# Reading a Nanobody Interface on 4-Hydroxy-tetrahydrodipicolinate Reductase

The target was 4-hydroxy-tetrahydrodipicolinate reductase from a Gammaproteobacteria bacterium, and the binder was a nanobody.

Target sequence: MIIKVDFVNIFISGITGKVGKLIAAALIVDKSLKLVGGSCSKKNINLGKDIALLLGKENIGINITHSIPKELKIDAIIDFSSPDGSVLALQEAIKRQIPILIGTTGFNEDQLERIKNSGQKIPVLFAPNTSQGIALLKEMLLKSKDSFTDVKSLHLEETHHAEKKDSPSGTALDLQSTIEEIFPNSSVSIESIRKGNNPGEHKLIFSFESEDLQIIHKAKDRNLFSLGALKGIKWLSNKDPGLYSMQDIYS

Starting nanobody, with both chains numbered sequentially from the first residue shown: DVQLVESGGGLVQPGGSLRLSCAYSGSTLALRRMDWYRQAPGKERELVAGITISRHSSADSTNYADSVKGRFTISRDSAKNTVYLQMNSLKPEDTAVYYCNAKESIGYARFGYWGQGTQVTVSS

The two are predicted to dock like this:
């Protein structure tokens, strides 16, 4: 018998957001995953409309909801919503005993504790940045840490479009924290640059006495986050309950 | 609700040895690092030794303050969720309250927790 590939039924929490739309588009053409639904806030003008409207396509018969329908068969949740929306999606994933990828940011400490503790019950991938490139960069630094013996300073320069309001970027703060864990006797200074329409660039500079080593990650567009989310949820689908990160995929 | 319980402190003569233990209670899902700090009377708390808990199949990594390198060893028993500090060739300058510290990472968020401390006294 050639069954073989049963689709994994995916629900997108926050499907109307910029990354949620891209995930929906990627899921529709994926050979092993199936988009079965998506949610948005009650105030979103797309509530009740066909998901295909987000994709510029003809109707596919799946309407956007504000909650996860009780009768809908779901094998996993991808969440790119808001802190409150994520907590609701997490509660539903626990109730159904299914994995969840959480790409939402901005959680308070109580919400982060809920995310941590939920890993005791289900597979939870907490990925406030789903970039493959950032995850690989962290893994490369971790695996080579003992070779960085004479570094004089560590500096992170991040460049984003002129309209970006937060400074430093969430990616820069995440890199700073991760690198300081890898190199506990060092601190990472950050410089934030806002110009043009740059979608995101992070330059890590290791300064030695007579040379610099620069490692640069450039985002081309937001689709990198959707591709990372699909890879993350596929990886997560066969994991035991636990709290996972994007780095775990590449370790 | 992370709790850290230190033990193994006491009075010892110069040149002696002690082994401190720190039991970590609670979920280890976000645990990334365990440290020993010490605080002598009238001084600031200082890092003594640390162990970074591997998530990536590599061995845990360790680091030490210069004043204790070669004399102190940090290790972990993951089955018991316990970190040890083996202190050899103890000197009067090592007299301090020793504190266990645990660091969690949840995405970009970082949290730290402290034990109550255990007294080490090195005296003739």
């Amino acid at each position: 018998m050639i069954i073989k590939v049963d689709f994994v039924n995916i629900f997108i929490s926050g499907i109307t957001g910029k990354v949620g739309k891209l995930i929906a588009a990627a899921l529709i053409v994926d050979k092993s995953l199936k988009l079965v639904g998506g949610s948005c806030s009650k105030k979103n003008i797309n509530l009740g409309k066909d998901i295909a409207l987000l994709l510029g396509k003809e109707n596919i018969g799946i309407n956007i909801t504000h909650s996860i329908p009780k009768e809908l068969k779901i094998d996993a949740i991808i969440d790119f919503s808001s802190p409150d929306g994520s907590v609701l999606a997490l509660q539903e994933a626990i109730k159904r005993q299914i994995p969840i990828l959480i790409g939402t940011t901005g959680f308070n400490e109580d919400q982060l504790e809920r995310i941590k503790n939920s890993g005791q019950k289900i597979p939870v991938l907490f990925a406030p940045n789903t970039s493959q490139g950032i995850a690989l960069l962290k893994e490369m630094l971790l695996k080579s840490k003992d070779s960085f013996t004479d570094v004089k300073s560590l500096h992170l320069e991040e460049t984003h479009h002129a309209e970006k309001k937060d400074s430093p970027s969430g990616t820069a703060l995440d890199l700073q924290s991760t690198i300081e864990e890898i190199f506990p006797n060092s601190s990472v200074s950050i410089e934030s640059i806002r110009k043009g329409n740059n979608p995101g660039e992070h330059k890590l500079i290791f300064s030695f006495e007579s040379e610099d080593l620069q490692i640069i990650h450039k985002a081309k567009d937001r689709n990198l986050f959707s591709l990372g989310a699909l890879k993350g949820i596929k990886w997560l689908s066969n994991k035991d309950p636990g709290l996972y990160s994007m780095q775990d995929i590449y370790s | 609700d992370v709790q850290l319980v230190e033990s193994g402190g006491g009075l010892v003569q110069p040149g002696g040895s002690l082994r401190l233990s720190c039991a970590y209670s609670g979920s280890t899902l976000a645990l990334r690092r365990m440290d020993w700090y010490r605080q002598a009377p009238g001084k600031e708390r200082e890092l003594v030794a640390g162990i970074t808990i591997s998530r990536h199949s590599s061995a845990d990594s360790t680091n030490y303050a210069d004043s204790v390198k070669g004399r102190f060893t940090i290790s972990r028993d993951s089955a018991k969720n316990t970190v040890y500090l083996q202190m050899n060739s103890l000197k009067p300058e090592d007299t301090a309250v020793y504190y266990c510290n645990a660091k969690e990472s949840i995405g970009y968020a970082r949290f730290g927790y402290w034990g109550q401390g255990t007294q080490v006294t090195v005296s003739s």

Every structure and every binding outcome below was computed by a prediction model; none was measured.

## 1. Leu29Val, Ile106Thr and Gly107His

The starting design was the first parent. In its CDR1, Leu29 packed against the target's Gly119 and Gln120. In CDR3, Ile106 sat against the target's Leu112, Lys116 and Phe126, while Gly107 only grazed Phe126, Pro128 and Asp174. The edits trimmed the first side chain, made the second polar and enlarged the third.

Predicted binding was strongly reduced, and the parent was kept. The model could not place this mutant reliably, so there were no new contacts to read. A likely contributor was threonine at 106, which is more polar than isoleucine and suits the greasy Leu112 and Phe126 less well.

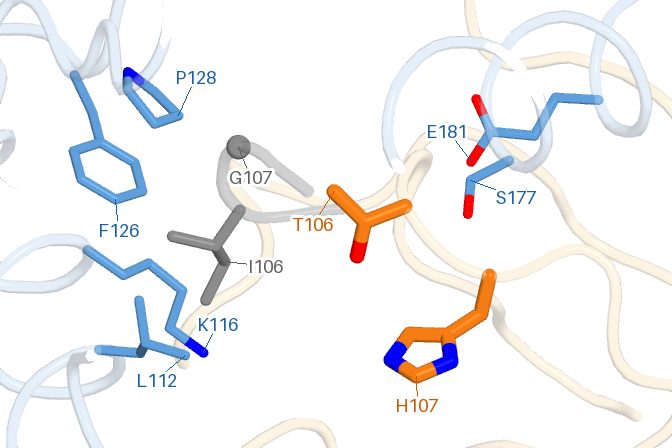
Ile106Thr and Gly107His laid onto the parent's pose, with the old side chains gray, the new ones orange and the target's Leu112, Lys116, Phe126, Pro128, Ser177 and Glu181 blue. These views use one predicted model apiece and draw its polar contacts as dashes; a bond that most other predictions lack is treated as absent in the text.

## 2. Gly107Lys and Ala109Leu

Both edits fell in CDR3, on the same parent. Gly107 lightly touched the target's Phe126, Pro128 and Asp174, and Ala109 lightly touched Leu112. Each small residue was exchanged for a much longer one.

The mutant was predicted to impair binding severely, so the starting design remained the parent. Again no dependable pose emerged. Lysine's charge could in principle have suited Asp174, and leucine could have suited Leu112, so size is the likelier problem: two bulky side chains may not have fitted where glycine and alanine had been.

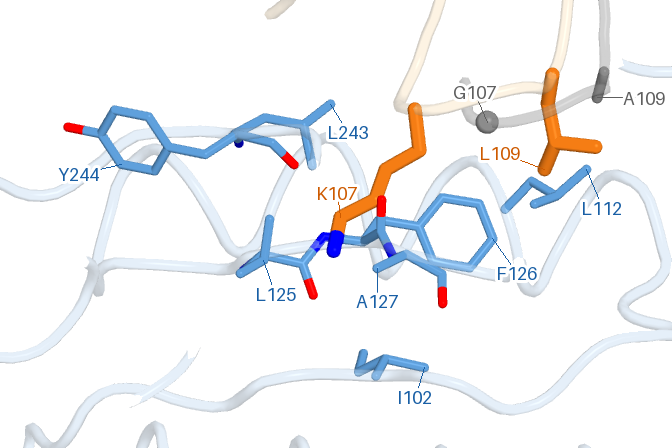
Gly107Lys and Ala109Leu laid onto the parent's pose, near the target's Leu112, Phe126, Leu243 and Tyr244.

## 3. Leu29Ala and Ser54Arg

Leu29 in CDR1 still packed on the target's Gly119 and Gln120. Ser54 in CDR2 had no steady contact with the target. One edit cut a greasy side chain back to a stub, and the other introduced a long, positively charged one.

Predicted binding was greatly improved, and this mutant became the parent. Ala29 made only light contact with the target's Lys116 and Leu243, whereas Arg54 formed a salt bridge with Glu139 and packed on Leu142. The whole pose shifted: binder residues Arg33, Leu47 and Ser61 gained contacts with Glu181, Pro184 and Leu142, while Arg55 lost its salt bridge with Asp248. The new charge pair at Glu139 probably helped, though the two edits were not tested separately.

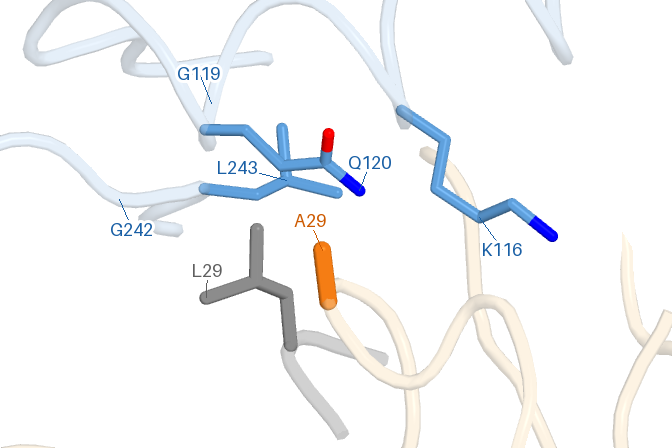
Leu29Ala in CDR1, with the target's Lys116, Gly119, Gln120, Gly242 and Leu243.

## 4. Lys103Tyr, Tyr108Phe and Arg110Asp

All three edits were in CDR3. In the new parent, Lys103 barely reached the target's Glu181. Tyr108 packed on Pro128, Gly170 and Asp174 and hydrogen-bonded to Thr171. Arg110 formed salt bridges with Asp174 and Glu181, packed on Ser177 and hydrogen-bonded to Thr178.

The prediction was much weaker binding, and the parent stayed in place. No trustworthy pose was found. The simplest inference concerns charge: aspartate at 110 would have replaced attraction to the target's Asp174 and Glu181 with repulsion.

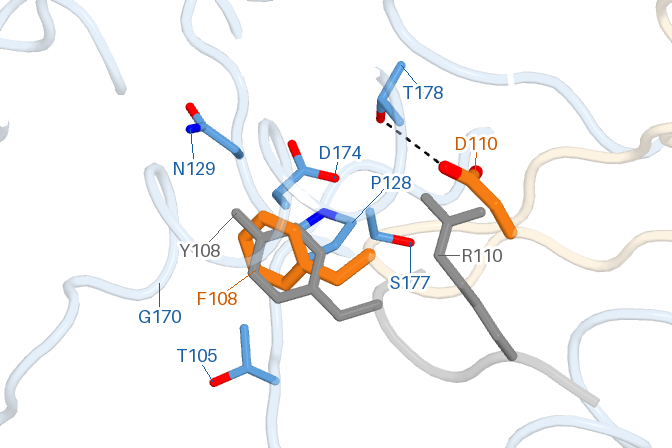
Tyr108Phe and Arg110Asp, with the target's Pro128, Gly170, Asp174, Ser177 and Thr178.

## 5. Arg55Pro, His56Gly and Tyr108Glu

In CDR2 of the parent, Arg55 had no steady contact, while His56 packed on the target's Tyr244 and Asp248. In CDR3, Tyr108 contacted Pro128, Gly170, Asp174 and Thr171. The edits put a rigid residue at 55, removed the side chain at 56 and placed a negative charge at 108.

Predicted binding was essentially unchanged, and the parent was not replaced. Pro55 took over the packing on Tyr244 and Asp248 that His56 had provided, which may be why losing the histidine cost so little. Glu108 kept its contact with Pro128 but lay close to the like-charged Asp174. Elsewhere, the binder's Ser27 exchanged a hydrogen bond to Asn117 for one to Gln120, and Arg32 gained one to the backbone of Leu243.

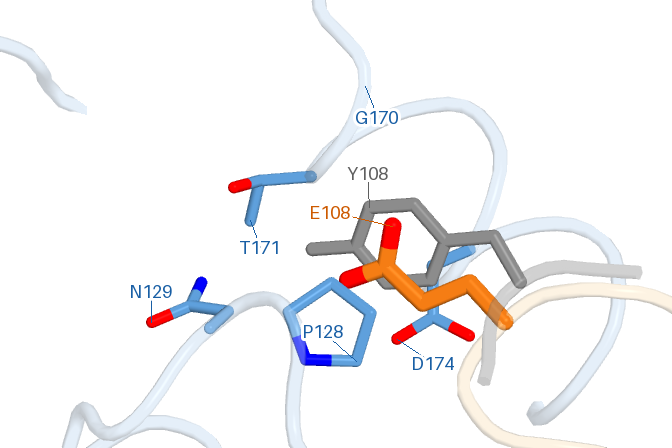
Tyr108Glu in CDR3, with the target's Pro128, Asn129, Gly170, Thr171 and Asp174.

## 6. Ala30Gly and His56Leu

Ala30 in CDR1 packed on the target's Lys116, and His56 in CDR2 packed on Tyr244 and Asp248. The first edit removed a methyl group; the second exchanged a polar ring for a greasy, branched chain.

This mutant was predicted to impair binding strongly, and the parent was retained. Gly30 only brushed Lys116 and Leu243. Leu56 moved to the target's Trp235, Arg55 picked up Tyr244, and the binder's Glu104 packed on Lys116. With so many contacts kept or replaced, the list does not explain so large a drop.

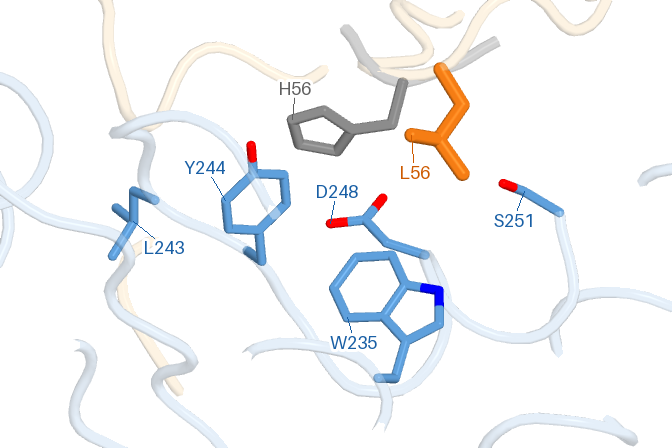
His56Leu in CDR2, with the target's Trp235, Leu243, Tyr244, Asp248 and Ser251.

## 7. Arg32Pro and Arg54His

Both edits removed arginines that the parent used in charge pairs: Arg32 of CDR1 with the target's Glu181, and Arg54 of CDR2 with Glu139, where it also packed on Leu142.

Predicted binding was markedly reduced, so nothing was carried forward. Pro32 touched nothing steadily. His54 packed on Leu142, Lys145 and Ile182 but made no salt bridge. The pose shifted, restoring the binder's Arg55 to a salt bridge with Asp248 but losing contacts from Ser27, Ala30 and Arg33. Losing two charge pairs at once plausibly outweighed the one regained.

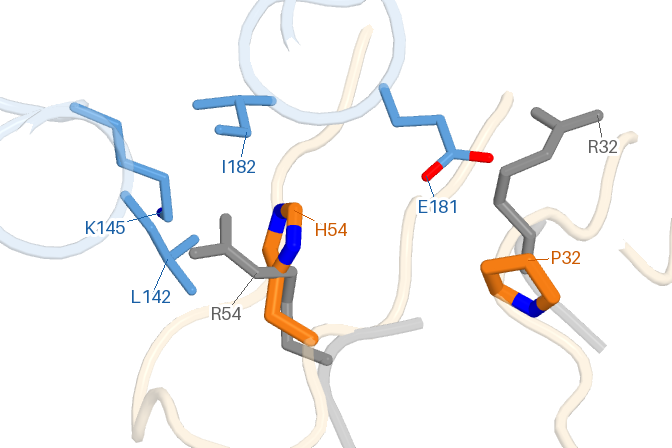
Arg32Pro and Arg54His, with the old binder laid onto the new pose beside the target's Leu142, Lys145, Glu181 and Ile182.

## 8. Ala30Gly and Phe111Tyr

Ala30 again packed on the target's Lys116 in the parent, and Phe111, late in CDR3, barely met Glu109. The second edit kept the aromatic ring and added a hydroxyl group.

Predicted binding was about the same, and the parent kept its place. Tyr111 formed a hydrogen bond with Glu109, a natural partner for a hydroxyl. Gly30 made only light contact, the binder's Glu104 gained packing on Lys116, and His56 lost Asp248. Small gains and losses may have cancelled. The result also showed that glycine at 30 was not harmful in every setting.

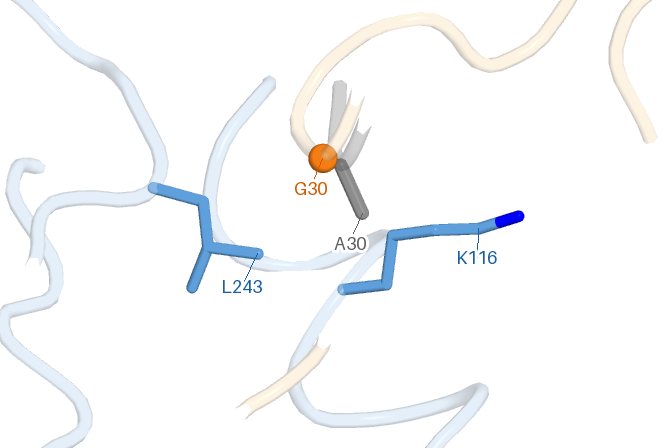
Ala30Gly in CDR1, with the target's Lys116 and Leu243.

## 9. Ser27Gly and Tyr108Gln

Ser27, near CDR1, hydrogen-bonded to the target's Asn117 in the parent. Tyr108 packed on Pro128, Gly170 and Asp174 and hydrogen-bonded to Thr171. One edit deleted a hydroxyl group, and the other replaced an aromatic ring with a polar chain.

Predicted binding fell sharply, leaving the parent unchanged. The model gave no reliable pose. The lost contacts do not settle why: in trial 5, the Asn117 bond had also gone and Tyr108 had also been replaced, without a predicted penalty.

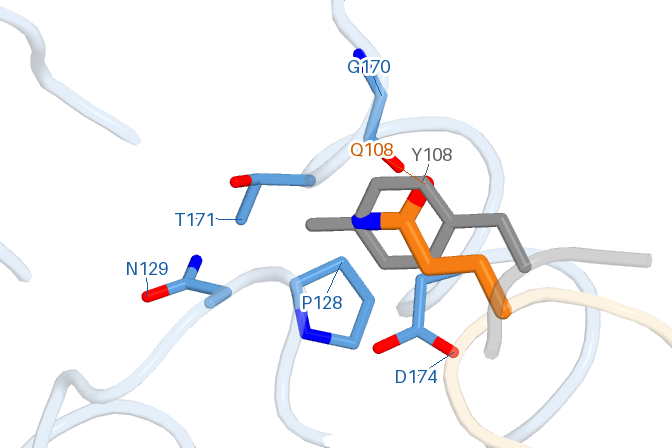
Tyr108Gln in CDR3, with the target's Pro128, Asn129, Gly170, Thr171 and Asp174.

## 10. Arg54Ser and His56Ile

These CDR2 edits affected Arg54, with its salt bridge to the target's Glu139 and packing on Leu142, and His56, which packed on Tyr244 and Asp248. Serine returned position 54 to its original identity.

The mutant was predicted to bind far less well than the parent, which was kept. No pose could be trusted. Serine is short and uncharged, so loss of the pairing with Glu139 was a reasonable suspect, although isoleucine at 56 may have contributed.

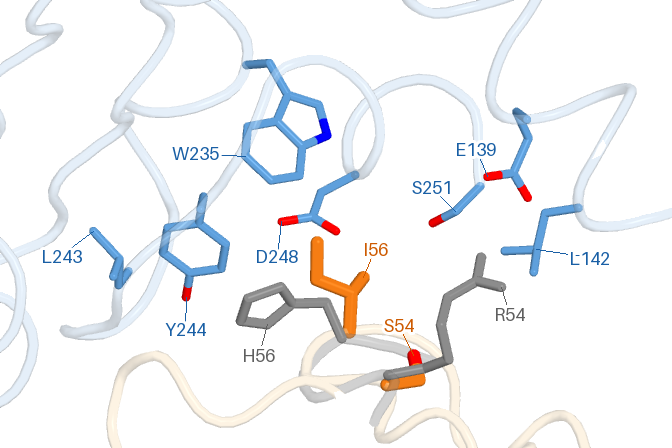
Arg54Ser and His56Ile, with the target's Glu139, Leu142, Trp235, Tyr244 and Asp248.

## 11. Arg55Thr, Ile106Phe and Tyr108Thr

In the parent, Arg55 lacked a steady partner, Ile106 packed on the target's Leu112, Lys116 and Phe126, and Tyr108 contacted Pro128, Gly170, Asp174 and Thr171. The edits shortened positions 55 and 108 and put an aromatic ring at 106.

A large loss of binding was predicted, and the parent stood. The mutant had no well-defined placement. Phenylalanine is as greasy as isoleucine but bulkier, so size, rather than polarity, may have been the difficulty at 106.

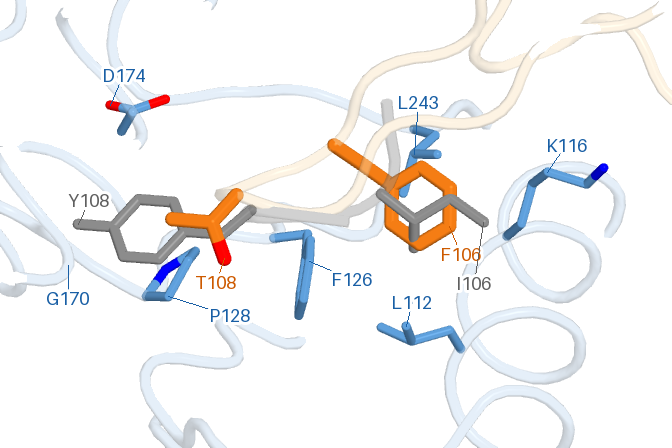
Ile106Phe and Tyr108Thr, with the target's Leu112, Lys116, Phe126, Pro128, Gly170 and Asp174.

## 12. Arg32Asn, His56Tyr and Phe111Asn

Arg32 held its salt bridge with the target's Glu181, His56 packed on Tyr244 and Asp248, and Phe111 lightly touched Glu109. The edits neutralized a charge, enlarged a ring and replaced another ring with a small polar group.

Predicted binding was again strongly reduced, and the parent went forward unaltered. The model found no convincing pose. Asparagine carries no charge and could not have kept the salt bridge with Glu181, which probably mattered; the other two edits cannot be excluded.

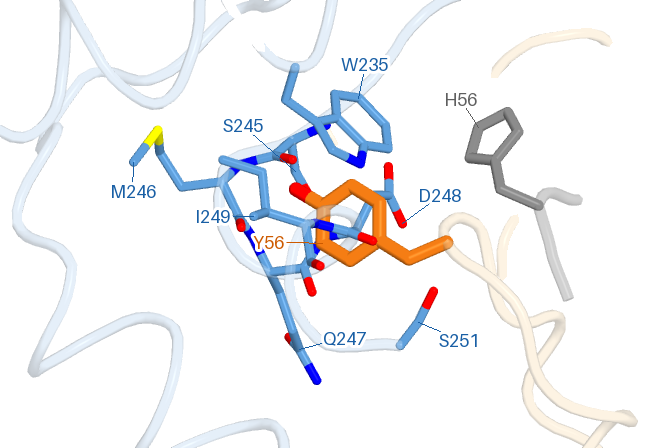
His56Tyr laid onto the parent's pose, with the target's Trp235, Gln247, Asp248 and Ser251.

## 13. Ala30Trp, Ile106Glu and Gly107Met

Ala30 packed on the target's Lys116; Ile106 packed on Leu112, Lys116 and Phe126; Gly107 lightly touched Phe126 and Pro128. The edits added bulk at 30 and 107 and a negative charge at 106.

This mutant was predicted to impair binding severely, and the parent was retained. Its position on the target was unresolved. Glutamate might have attracted Lys116, but a charged group is a poor match for Leu112 and Phe126, a likely part of the cost.

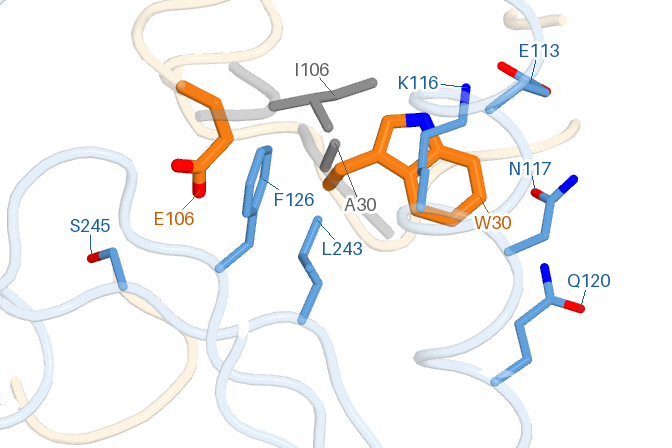
Ala30Trp and Ile106Glu laid onto the parent's pose, with the target's Glu113, Lys116, Asn117, Gln120 and Phe126.

## 14. Ala29Leu, His56Leu and Phe111Tyr

In the parent, Ala29 barely touched the target's Lys116 and Leu243, His56 packed on Tyr244 and Asp248, and Phe111 just reached Glu109. The first edit restored the original leucine; the other two had each appeared before in different company.

Predicted binding was improved, clearly though less dramatically than in trial 3, and this mutant became the parent. Leu29 packed on Lys116, Gly119, Gln120 and Gly242. Leu56 covered Trp235 as well as Tyr244 and Asp248, and Tyr111 packed on and hydrogen-bonded to Glu109. Ser27 lost its bond to Asn117. Broader greasy contact from the two leucines probably helped, but the edits' shares cannot be separated.

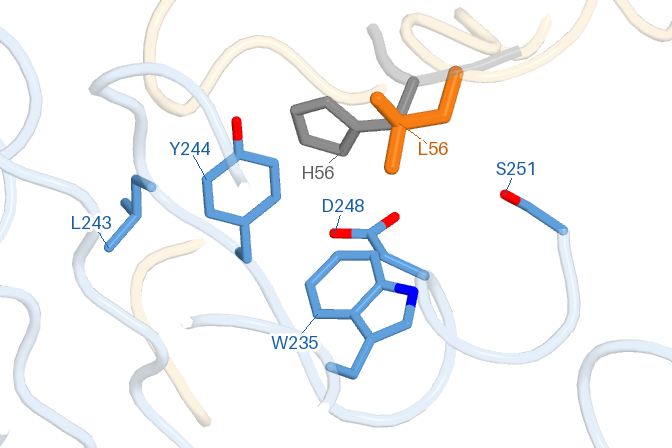
His56Leu in CDR2, with the target's Trp235, Leu243, Tyr244, Asp248 and Ser251.

## 15. Arg54Leu, Leu56Tyr and Ile106Trp

In the new parent, Arg54 paired with the target's Glu139 and packed on Leu142, Leu56 packed on Trp235, Tyr244 and Asp248, and Ile106 kept its contacts with Leu112, Lys116 and Phe126. The edits removed a charge and installed two large aromatic residues.

Predicted binding dropped steeply, and the parent was kept. No dependable pose was available. Leucine could still have packed on Leu142 but could not have paired with Glu139, one plausible cause among three edits.

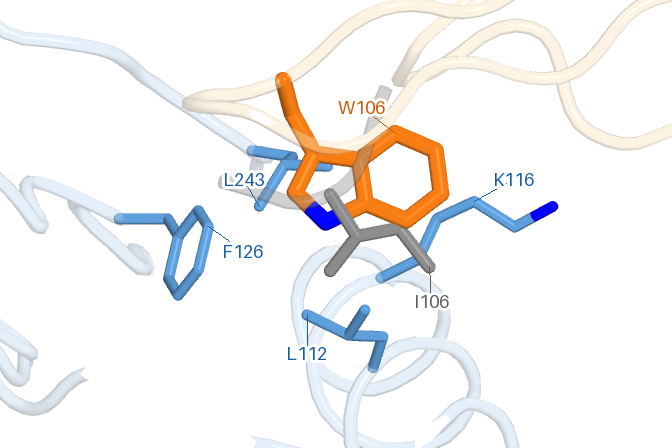
Ile106Trp in CDR3, with the target's Leu112, Lys116, Phe126 and Leu243.

## 16. Arg55Pro, Leu56Val and Gly107Ser

Arg55 now hydrogen-bonded to the backbone of the target's Leu243. Leu56 packed on Trp235, Tyr244 and Asp248, and Gly107 lightly touched Phe126 and Pro128. All three replacements were modest in size.

The prediction was nonetheless a large loss, and the parent remained. Pro55 packed on Tyr244 and Asp248, but Val56 kept only Trp235, and Ser107 just touched Leu112. Leu29 lost Lys116 and Gly242, and Tyr108 lost Pro128, while the binder's Asn63 gained Lys145 and Ile182. Valine's shorter side chain offered less greasy surface, which may account for part of the drop.

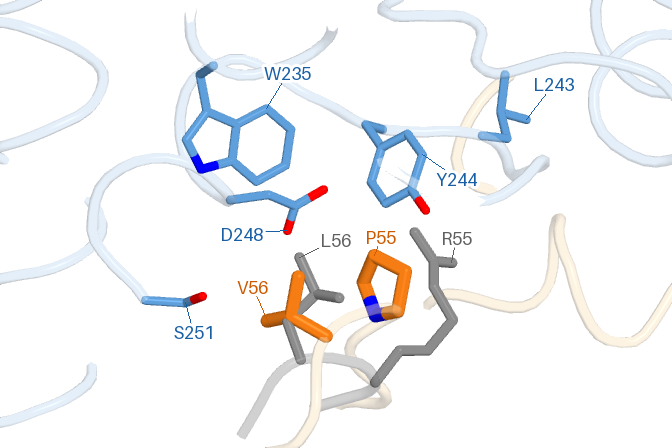
Arg55Pro and Leu56Val, with the target's Trp235, Leu243, Tyr244, Asp248 and Ser251.

## 17. Lys103Tyr, Ile106Arg and Tyr111Leu

The last edits were in CDR3. Lys103 barely touched the target's Glu181, Ile106 packed on Leu112, Lys116 and Phe126, and Tyr111 both packed on and hydrogen-bonded to Glu109.

Predicted binding was strongly reduced, and the parent was not displaced. The model offered no reliable pose. Arginine at 106 would have brought a positive charge towards the like-charged Lys116, a probable source of trouble.

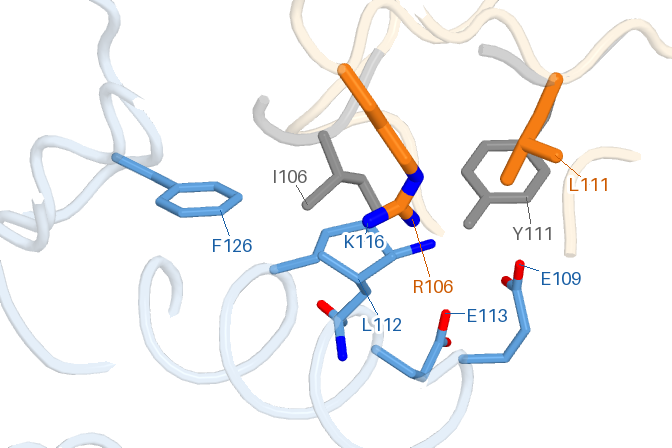
Ile106Arg and Tyr111Leu laid onto the parent's pose, with the target's Glu109, Leu112, Glu113, Lys116 and Phe126.

## The final design

The best design overall was the mutant from trial 14. It differed from the start by Ser54Arg, His56Leu and Phe111Tyr, and its predicted binding was greatly improved over the starting design.

Final nanobody: DVQLVESGGGLVQPGGSLRLSCAYSGSTLALRRMDWYRQAPGKERELVAGITIRRLSSADSTNYADSVKGRFTISRDSAKNTVYLQMNSLKPEDTAVYYCNAKESIGYARYGYWGQGTQVTVSS

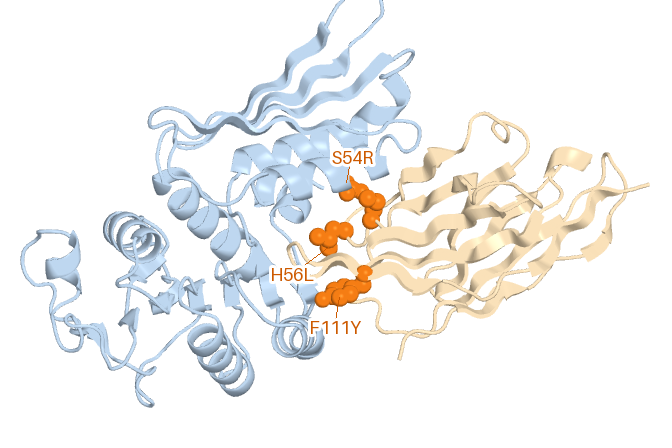
The whole final complex, with the target pale blue, the binder pale orange and the side chains that differ from the start shown as orange spheres.

## What this target wants from a binder

The predictions favor a greasy, mid-sized side chain at 106, facing the target's Leu112, Lys116 and Phe126. Threonine, phenylalanine, glutamate, tryptophan and arginine all accompanied large losses there, though always alongside other edits.

They also favor positive charge opposite the target's acids: Arg54 for Glu139, Arg32 for Glu181, and Arg110 for Asp174 and Glu181. Every replacement of these arginines coincided with a large loss, but none was tested alone.

At 56, leucine belonged to the best design, reaching Trp235, Tyr244 and Asp248, yet it also appeared in a much weaker mutant, so its value depended on its surroundings. Leucine at 29 and tyrosine at 111, next to Glu109, fit the same best combination.

Bulk at 107 and 109 is best avoided, and even serine at 107 appeared in a poor mutant. Alanine at 30 is a sound choice; glycine there gave mixed results, and tryptophan accompanied a large loss. Positions 55 and 108 remain open questions, since proline and glutamate, respectively, were tolerated together once, while other changes there came with losses. Testing edits singly would be the best way to resolve these doubts.